Researcher: A loop glutamate sits beside aromatic and aliphatic side chains on our target, a bacterial 4Fe-4S ferredoxin-type domain-containing protein. The binder is an antibody Fv, numbered sequentially along each chain.

Target: MAHVDENNPKILIDLDKCTGCLNCQLICSFTYNEVFNPDLAKIRIIRTEDDGKAARFDEDCLQCSICADYCVYGALTRVEAP

Starting binder: VH: QVQLVQSGAEVKKPGSSVKVSCKASGGSISDTATSWVRQAPGQGLEWMGWIKLKYDVENYAQKFQGRVIITADESSNTAYMELNSLKSEDTAVYYCAKEPPSELYPFSLGLHRGFAIWGQGTMVTVSS VL: DIVLTQTPLSLPVSLGDQASISCRSSQSLVYSYGKTYLHWYLQKPGQSPKLLIYKVSNRASGVPDRFSGSGSGTDFTLKISRVEAEDLGVYFCSQGVQTLRITFGAGTKLELK

Computed backbone of the complex, before any changes:
């Protein structure tokens, strides 16, 4: 079921579509730091038991939405403005 | 090669607002974040906030939150800083500043190499 | 808020002297991979600030090699090996850790004795 994280309300999260590829973390890290290191990203994809996944945004996320642009599976999409 | 040209000096009364423009040439206003920095006479530099137009993201210093609005218009290649509810202590030179654009990192937030590009400054005087 | 404290606030020199300006941060500026976004600017009278050093030790384009930056953690230094007349003015350090809040030191005025 799709949901929104309070720390980035511009991104709709649908974890059923997430493959765990971490492209979102890599591009986020590169955008902020010019380094490909998933530990520096403002979005984190966390593996849970039974192949489950969780997604969180850090509270200092600037909400640039580039993570959705690099999610080719539709797990992260931009929330349409009214 | 990017150049920033700001609007002219302004004299304002307390309680009014001022809007300073910063026009880019030799590059796009949206290539890197545009910051606004002020300097009261005889004082140091004070960062006010920035806009990254490409991502529609703004960030403001806490001191100015609620009083400052930073915007940009890609069609005119111009950034703006509006400061509301002016007080005499807002008398200062206001600068726009940017990092140089990077061909390797066109989508970077652009805050890693410091402000190499500055406008000429706009004096805003607030007096009764 | 990260506070940057510069010392001295005024540095009288003779031309040809070595000069050293300190910038101390209220908290560590070391990021997890050693990146530190501490920069130095020179503002000459009547001019906009100009970037001298970025990320602690990297000289900006056109900056002479008599300028060098160093430091880590909370303590940073700008050195001028031989002061020239064009070097006079006010030096500011700044930081922008993760770009959320940018702060400046109060400045160090480099002036003739």
């Amino acid at each position: 079921m799709a949901h929104v994280d309070e720390n980035n309300p511009k991104i709709l999260i649908d974890l059923d579509k997430c493959t765990g590829c971490l492209n979102c973390q890599l591009i986020c890290s590169f955008t902020y730091n010019e380094v490909f290191n998933p530990d520096l990203a403002k979005i984190r994809i966390i593996r849970t038991e039974d192949d489950g996944k969780a997604a969180r945004f850090d509270e200092d996320c600037l909400q640039c939405s580039i993570c959705a642009d690099y999610c080719v599976y539709g797990a992260l999409t931009r929330v349409e403005a009214p | 090669q990017v150049q920033l040209v700001q609007s002219g000096a302004e004299v304002k009364k307390p309680g009014s607002s001022v809007k300073v423009s910063c026009k880019a040439s030799g590059g796009s206003i949206s290539d890197t974040a545009t910051s606004w920095v002020r300097q009261a006479p005889g004082q140091g530099l004070e960062w006010m906030g920035w806009i990254k137009l490409k991502y529609d993201v703004e960030n403001y210093a806490q001191k100015f939150q609620g009083r400052v609005i930073i915007t940009a218009d890609e069609s005119s290649n111009t950034a703006y800083m509006e400061l509301n509810s002016l007080k005499s202590e807002d008398t200062a030179v206001y600068y726009c500043a940017k990092e140089p654009p990077s061909e390797l990192y066109p989508f970077s937030l652009g805050l890693h190499r410091g402000f190499a590009i500055w406008g000429q400054g706009t004096m805003v005087t607030v007096s009764s | 808020d990260i506070v940057l404290t510069q010392t001295p606030l005024s540095l009288p020199v003779s031309l040809g002297d070595q000069a050293s300006i300190s910038c101390r941060s209220s908290q560590s500026l070391v990021y997890s991979y050693g990146k530190t976004y501490l920069h130095w600017y020179l503002q000459k009278p009547g001019q906009s600030p100009k970037l001298l050093i970025y990320k602690v030790s990297n000289r900006a384009s056109g900056v002479p090699d008599r300028f060098s930056g160093s430091g880590s953690g909370t303590d940073f230094t700008l050195k001028i090996s031989r002061v020239e007349a064009e070097d006079l003015g006010v030096y500011f350090c700044s930081q922008g850790v993760q770009t959320l809040r940018i702060t400046f030191g109060a400045g160090t005025k480099l002036e003739l004795k």

Modeller: That is target Glu34, which forms a salt bridge with heavy-chain Arg113. All structures and binding changes here are computed, and none is confirmed by measurement.

Researcher: Suppose we change heavy-chain Asn59 to Ser. Is that an upgrade?

Modeller: More of a wash, as predicted. Neither side chain keeps a target contact from this CDR-H2 position, so the parent sequence, our best so far, stands.

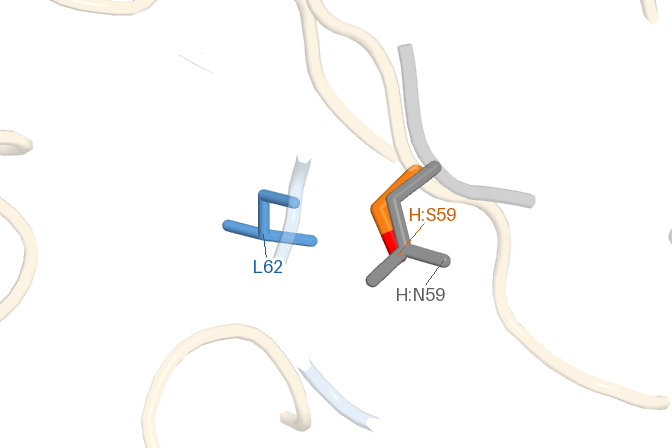
Heavy-chain Asn59 to Ser by target Leu62, with the old side chain gray, the new orange and the target blue. Dashes in these pictures mark polar contacts in a single prediction; a bond that most other predictions lack is treated as absent in the text.

Researcher: How would heavy-chain Leu104 to Gly and Leu109 to Ile fare with light-chain Gln98 to Tyr?

Modeller: Likely worse than the parent sequence. There, heavy-chain Leu104 grazes target Phe30, heavy-chain Leu109 rests against target Thr31 and Tyr32, and light-chain Gln98 hydrogen-bonds to target Lys42. The variant has no reliable pose to show which contact suffers.

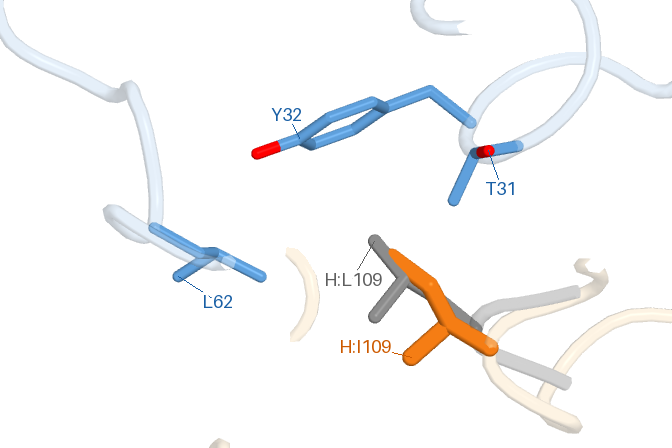
Heavy-chain Leu109 to Ile, with target Thr31, Tyr32 and Leu62.

Researcher: Would heavy-chain Val57 to Leu and Ser108 to Asn make the binder better?

Modeller: Probably not; the prediction looks worse. The valine touches target Leu62 and Cys64, and the serine hydrogen-bonds to target Glu34. Longer side chains may fit poorly, but their placement is uncertain.

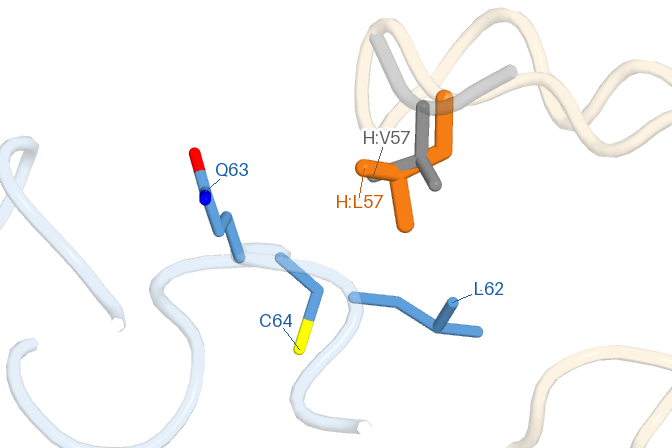
Heavy-chain Val57 to Leu, with target Leu62 and Cys64.

Researcher: Is affinity likely to rise or fall with heavy-chain Val57 to Gln, Tyr105 to His and His112 to Gly?

Modeller: It is expected to fall. In CDR-H3, Tyr105 contacts target Phe30 and Glu34, while His112 hydrogen-bonds to target Tyr32's backbone. Glycine has no side chain to offer, though without a dependable pose no single cause stands out.

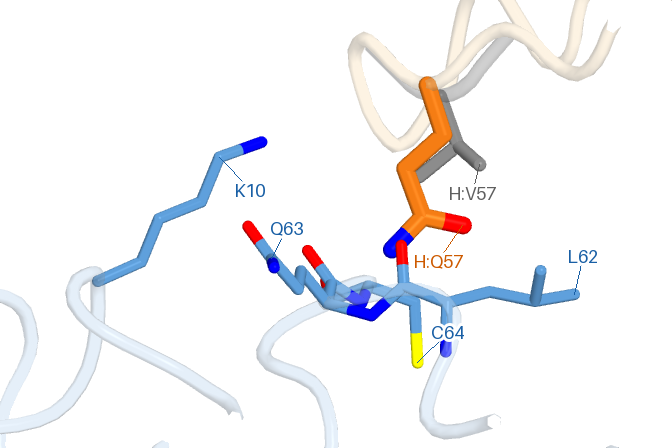
Heavy-chain Val57 to Gln, overlaid on the earlier pose, with target Leu62 and Cys64.

Researcher: Does light-chain Tyr31 to Leu disrupt association?

Modeller: No, predicted association is about the same. This CDR-L1 tyrosine only brushes target Asn33 and leucine makes no lasting contact, so little seems at stake.

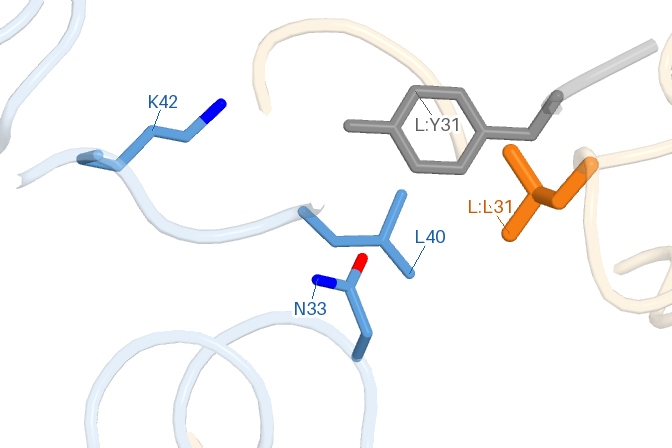
Light-chain Tyr31 to Leu, with target Asn33, Leu40 and Lys42.

Researcher: Does heavy-chain Glu103 to Pro lose or gain affinity?

Modeller: It gains predicted affinity and enters the parent sequence. Neither residue holds a target contact; proline may stiffen CDR-H3, or removing a negative charge may help. Elsewhere, heavy-chain Phe107 reaches target Tyr70, and light-chain Leu100 trades target Asp60 for Tyr32.

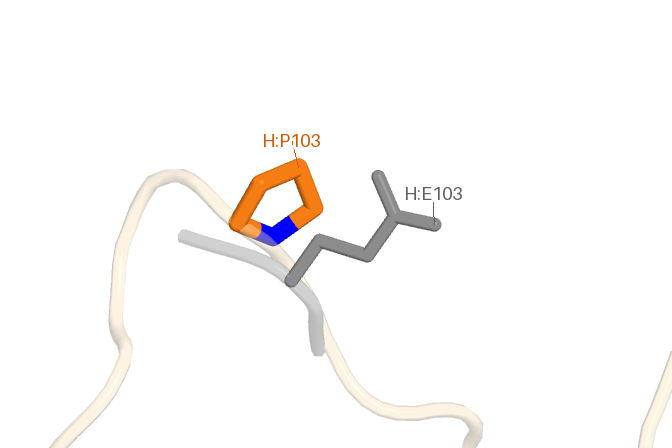
Heavy-chain Glu103 to Pro, with no target residue close enough to draw.

Researcher: Would heavy-chain Tyr55 to Trp with His112 to Glu be an upgrade?

Modeller: No, a large predicted downgrade, with no trustworthy pose. In the parent sequence, the tyrosine meets target Thr31, Cys64 and Ile66, and the histidine hydrogen-bonds to target Glu34 and Tyr32's backbone. A carboxylate in its place plausibly repels Glu34.

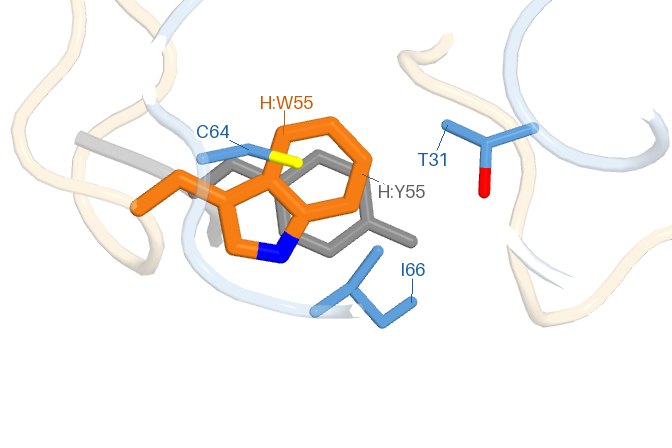
Heavy-chain Tyr55 to Trp, with target Thr31, Cys64 and Ile66.

Researcher: How would a variant carrying heavy-chain Trp50 to Phe and Val57 to Thr fare?

Modeller: Likely worse. Both CDR-H2 positions still touch target Leu62, but threonine loses valine's contact with target Cys64. A smaller ring and a polar hydroxyl may cover this nonpolar patch less well.

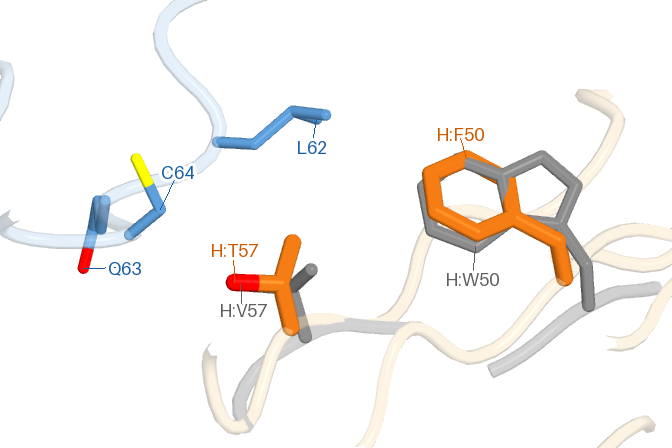
Heavy-chain Trp50 to Phe and Val57 to Thr, with target Leu62 and Cys64.

Researcher: Would heavy-chain Pro106 to Phe improve the binder?

Modeller: Probably not; it is modelled as worse. Proline skims target Phe30, phenylalanine finds no stable partner, and neighbouring heavy-chain Phe107 loses target Ile66. Proline may help shape the loop.

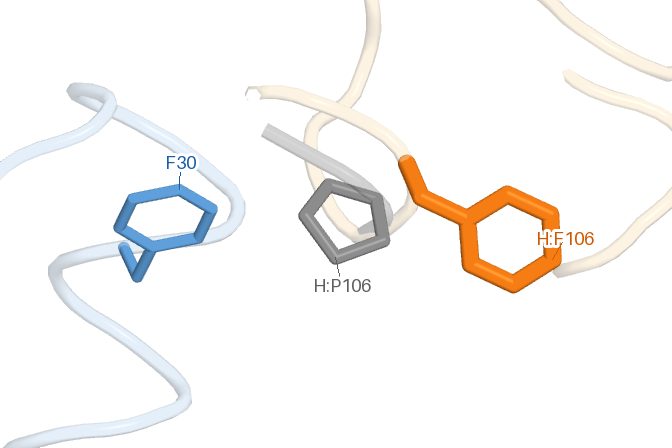
Heavy-chain Pro106 to Phe, with target Phe30.

Researcher: Assess heavy-chain Val57 to Trp with light-chain Tyr33 to Ala and Gly96 to Leu.

Modeller: The variant is expected to gain affinity, and all three carry forward. Tryptophan keeps target Leu62 and Cys64 and adds Thr31 and Ile66, suggesting that a broad ring suits this patch. Heavy-chain Tyr55 shifts to hydrogen-bond with target Tyr70, while heavy-chain Trp50 leaves target Leu62. Light-chain residue 33 exchanges a faint touch on target Leu40 for packing against Val35, and light-chain residue 96 still lacks a steady contact. No substitution can take sole credit.

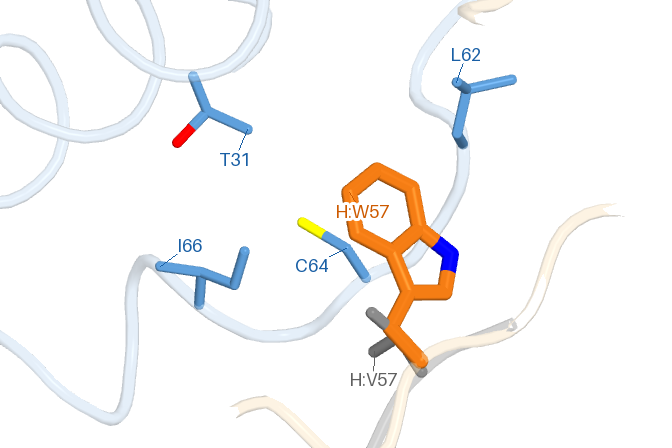
Heavy-chain Val57 to Trp, the old binder overlaid on the new pose, with target Thr31, Leu62, Cys64 and Ile66.

Researcher: Does heavy-chain Ser108 to Ile, with light-chain Val97 to Asp and Leu100 to Phe, disrupt association?

Modeller: No, predicted association improves, and this becomes the parent sequence. Isoleucine gives up serine's hydrogen bond to target Glu34 and lies against Phe30. Phenylalanine retains leucine's contacts with target Tyr32 and Leu62, while neither valine nor aspartate engages the target. Added nonpolar burial may outweigh the lost bond.

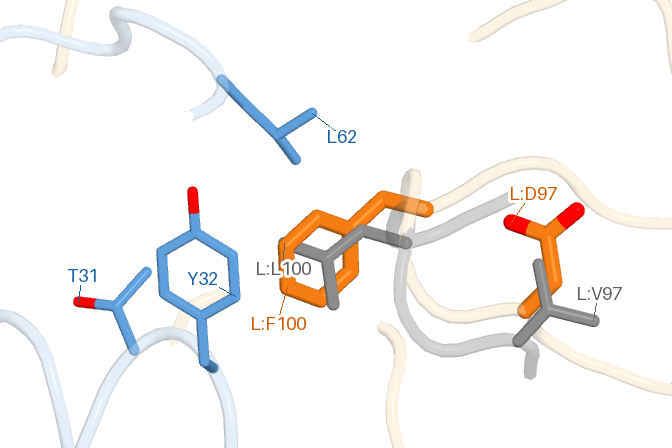
Light-chain Leu100 to Phe and Val97 to Asp, with target Tyr32 and Leu62.

Researcher: Suppose we change heavy-chain Ile108 to Lys and Arg113 to Tyr. An upgrade?

Modeller: No, a predicted downgrade. Lysine keeps the contact with target Phe30 and forms a salt bridge to Glu34, while tyrosine replaces arginine's bridge with simple packing. The relocated charge apparently fails to compensate.

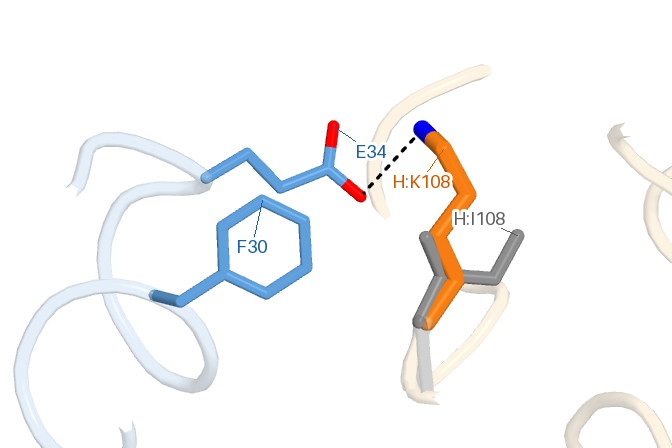
Heavy-chain Ile108 to Lys, with target Phe30 and Glu34.

Researcher: How would heavy-chain Tyr55 to Asp fare alongside light-chain Ala33 to Trp and Lys35 to Ile?

Modeller: Likely worse than the parent sequence. Aspartate loses target Tyr70 and sits near target Asp69, where repulsion is plausible. In CDR-L1, tryptophan firms up alanine's marginal contact with target Leu40, while isoleucine drops lysine's faint contacts with target Asn33 and Val35.

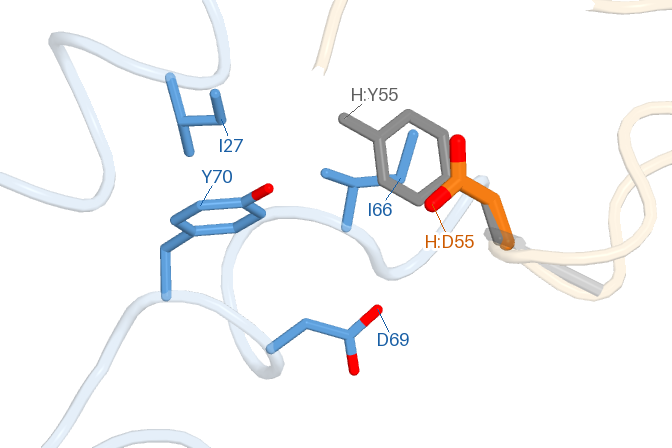
Heavy-chain Tyr55 to Asp, with target Ile66, Asp69 and Tyr70.

Researcher: Would heavy-chain Leu109 to Val, His112 to Asn and Arg113 to Lys make it better?

Modeller: Probably not; the prediction is far worse. Valine loses a light touch on target Thr31. Asparagine hydrogen-bonds to target Glu34 instead of Tyr32's backbone, and lysine fails to keep arginine's salt bridge. Reach and geometry seem to matter beyond charge.

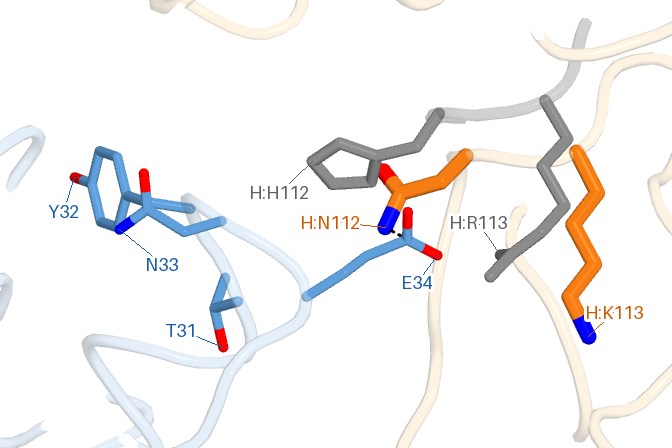
Heavy-chain His112 to Asn and Arg113 to Lys, with target Tyr32 and Glu34.

Researcher: Is heavy-chain Lys52 to His with Phe107 to Tyr likely to gain or lose affinity?

Modeller: A gain is predicted, and both join the parent sequence. Heavy-chain position 52 has no steady contact either way. The ring at 107 keeps target Ile27 and Phe30 and trades Phe36 for Tyr70. Tyrosine may suit this aromatic cluster, but the substitutions' effects cannot be separated.

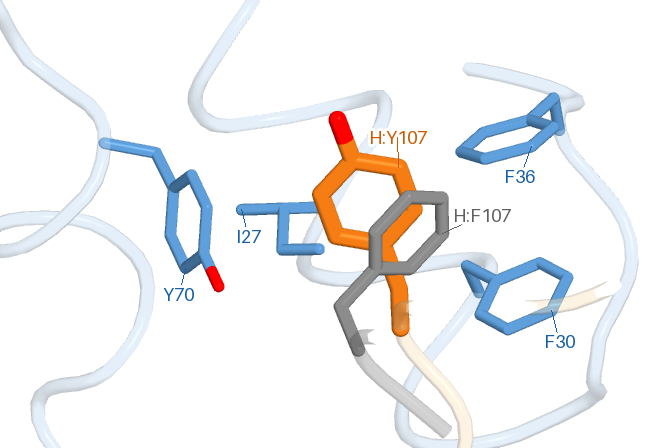
Heavy-chain Phe107 to Tyr, with target Ile27, Phe30, Phe36 and Tyr70.

Researcher: Does heavy-chain Tyr55 to Trp alone disrupt association?

Modeller: Yes, modelled association weakens. Tryptophan keeps target Ile66 and a backbone hydrogen bond to target Arg78, and adds Thr31, but loses Tyr70. Heavy-chain Trp57 and Tyr107 also lose target Ile66 and Ile27, respectively. Tyrosine's hydroxyl and slimmer ring probably fit better.

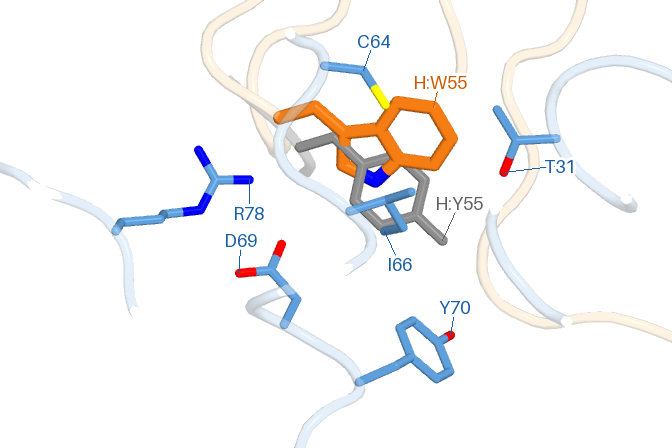
Heavy-chain Tyr55 to Trp, with target Thr31, Ile66, Tyr70 and Arg78.

Researcher: Which design is best overall?

Modeller: The current parent sequence, predicted to bind far better than the start, with a confidently modelled interface: VH: QVQLVQSGAEVKKPGSSVKVSCKASGGSISDTATSWVRQAPGQGLEWMGWIHLKYDWENYAQKFQGRVIITADESSNTAYMELNSLKSEDTAVYYCAKEPPSPLYPYILGLHRGFAIWGQGTMVTVSS VL: DIVLTQTPLSLPVSLGDQASISCRSSQSLVYSAGKTYLHWYLQKPGQSPKLLIYKVSNRASGVPDRFSGSGSGTDFTLKISRVEAEDLGVYFCSQLDQTFRITFGAGTKLELK

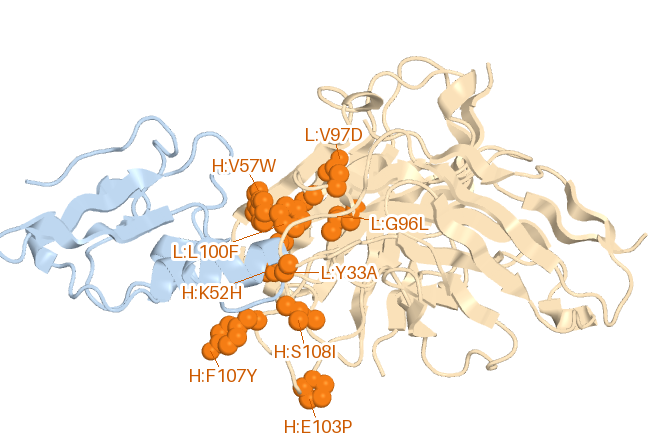
The final complex, target pale blue and binder pale orange, with side chains changed from the start as orange spheres.

Researcher: What does this target want from a binder?

Modeller: The predictions favor polar partners for target Glu34, flanked by hydrophobic packing. Heavy-chain Arg113 and light-chain Lys55 supply salt bridges, and heavy-chain His112 hydrogen-bonds to both that glutamate and target Tyr32's backbone.

They favor rings and a branched aliphatic against target Phe30, from heavy-chain Tyr105, Tyr107 and Ile108, with prolines at heavy-chain 103 and 106. Large aromatics, heavy-chain Trp57 and light-chain Phe100, cover target Leu62, and heavy-chain Tyr55 pairs with target Tyr70.

They disfavor tryptophan at heavy-chain 55 and phenylalanine at heavy-chain 106. Acidic substitutions facing target Glu34 or Asp69, and replacements of heavy-chain His112 or Arg113, also look best avoided, though that evidence comes from combined substitutions.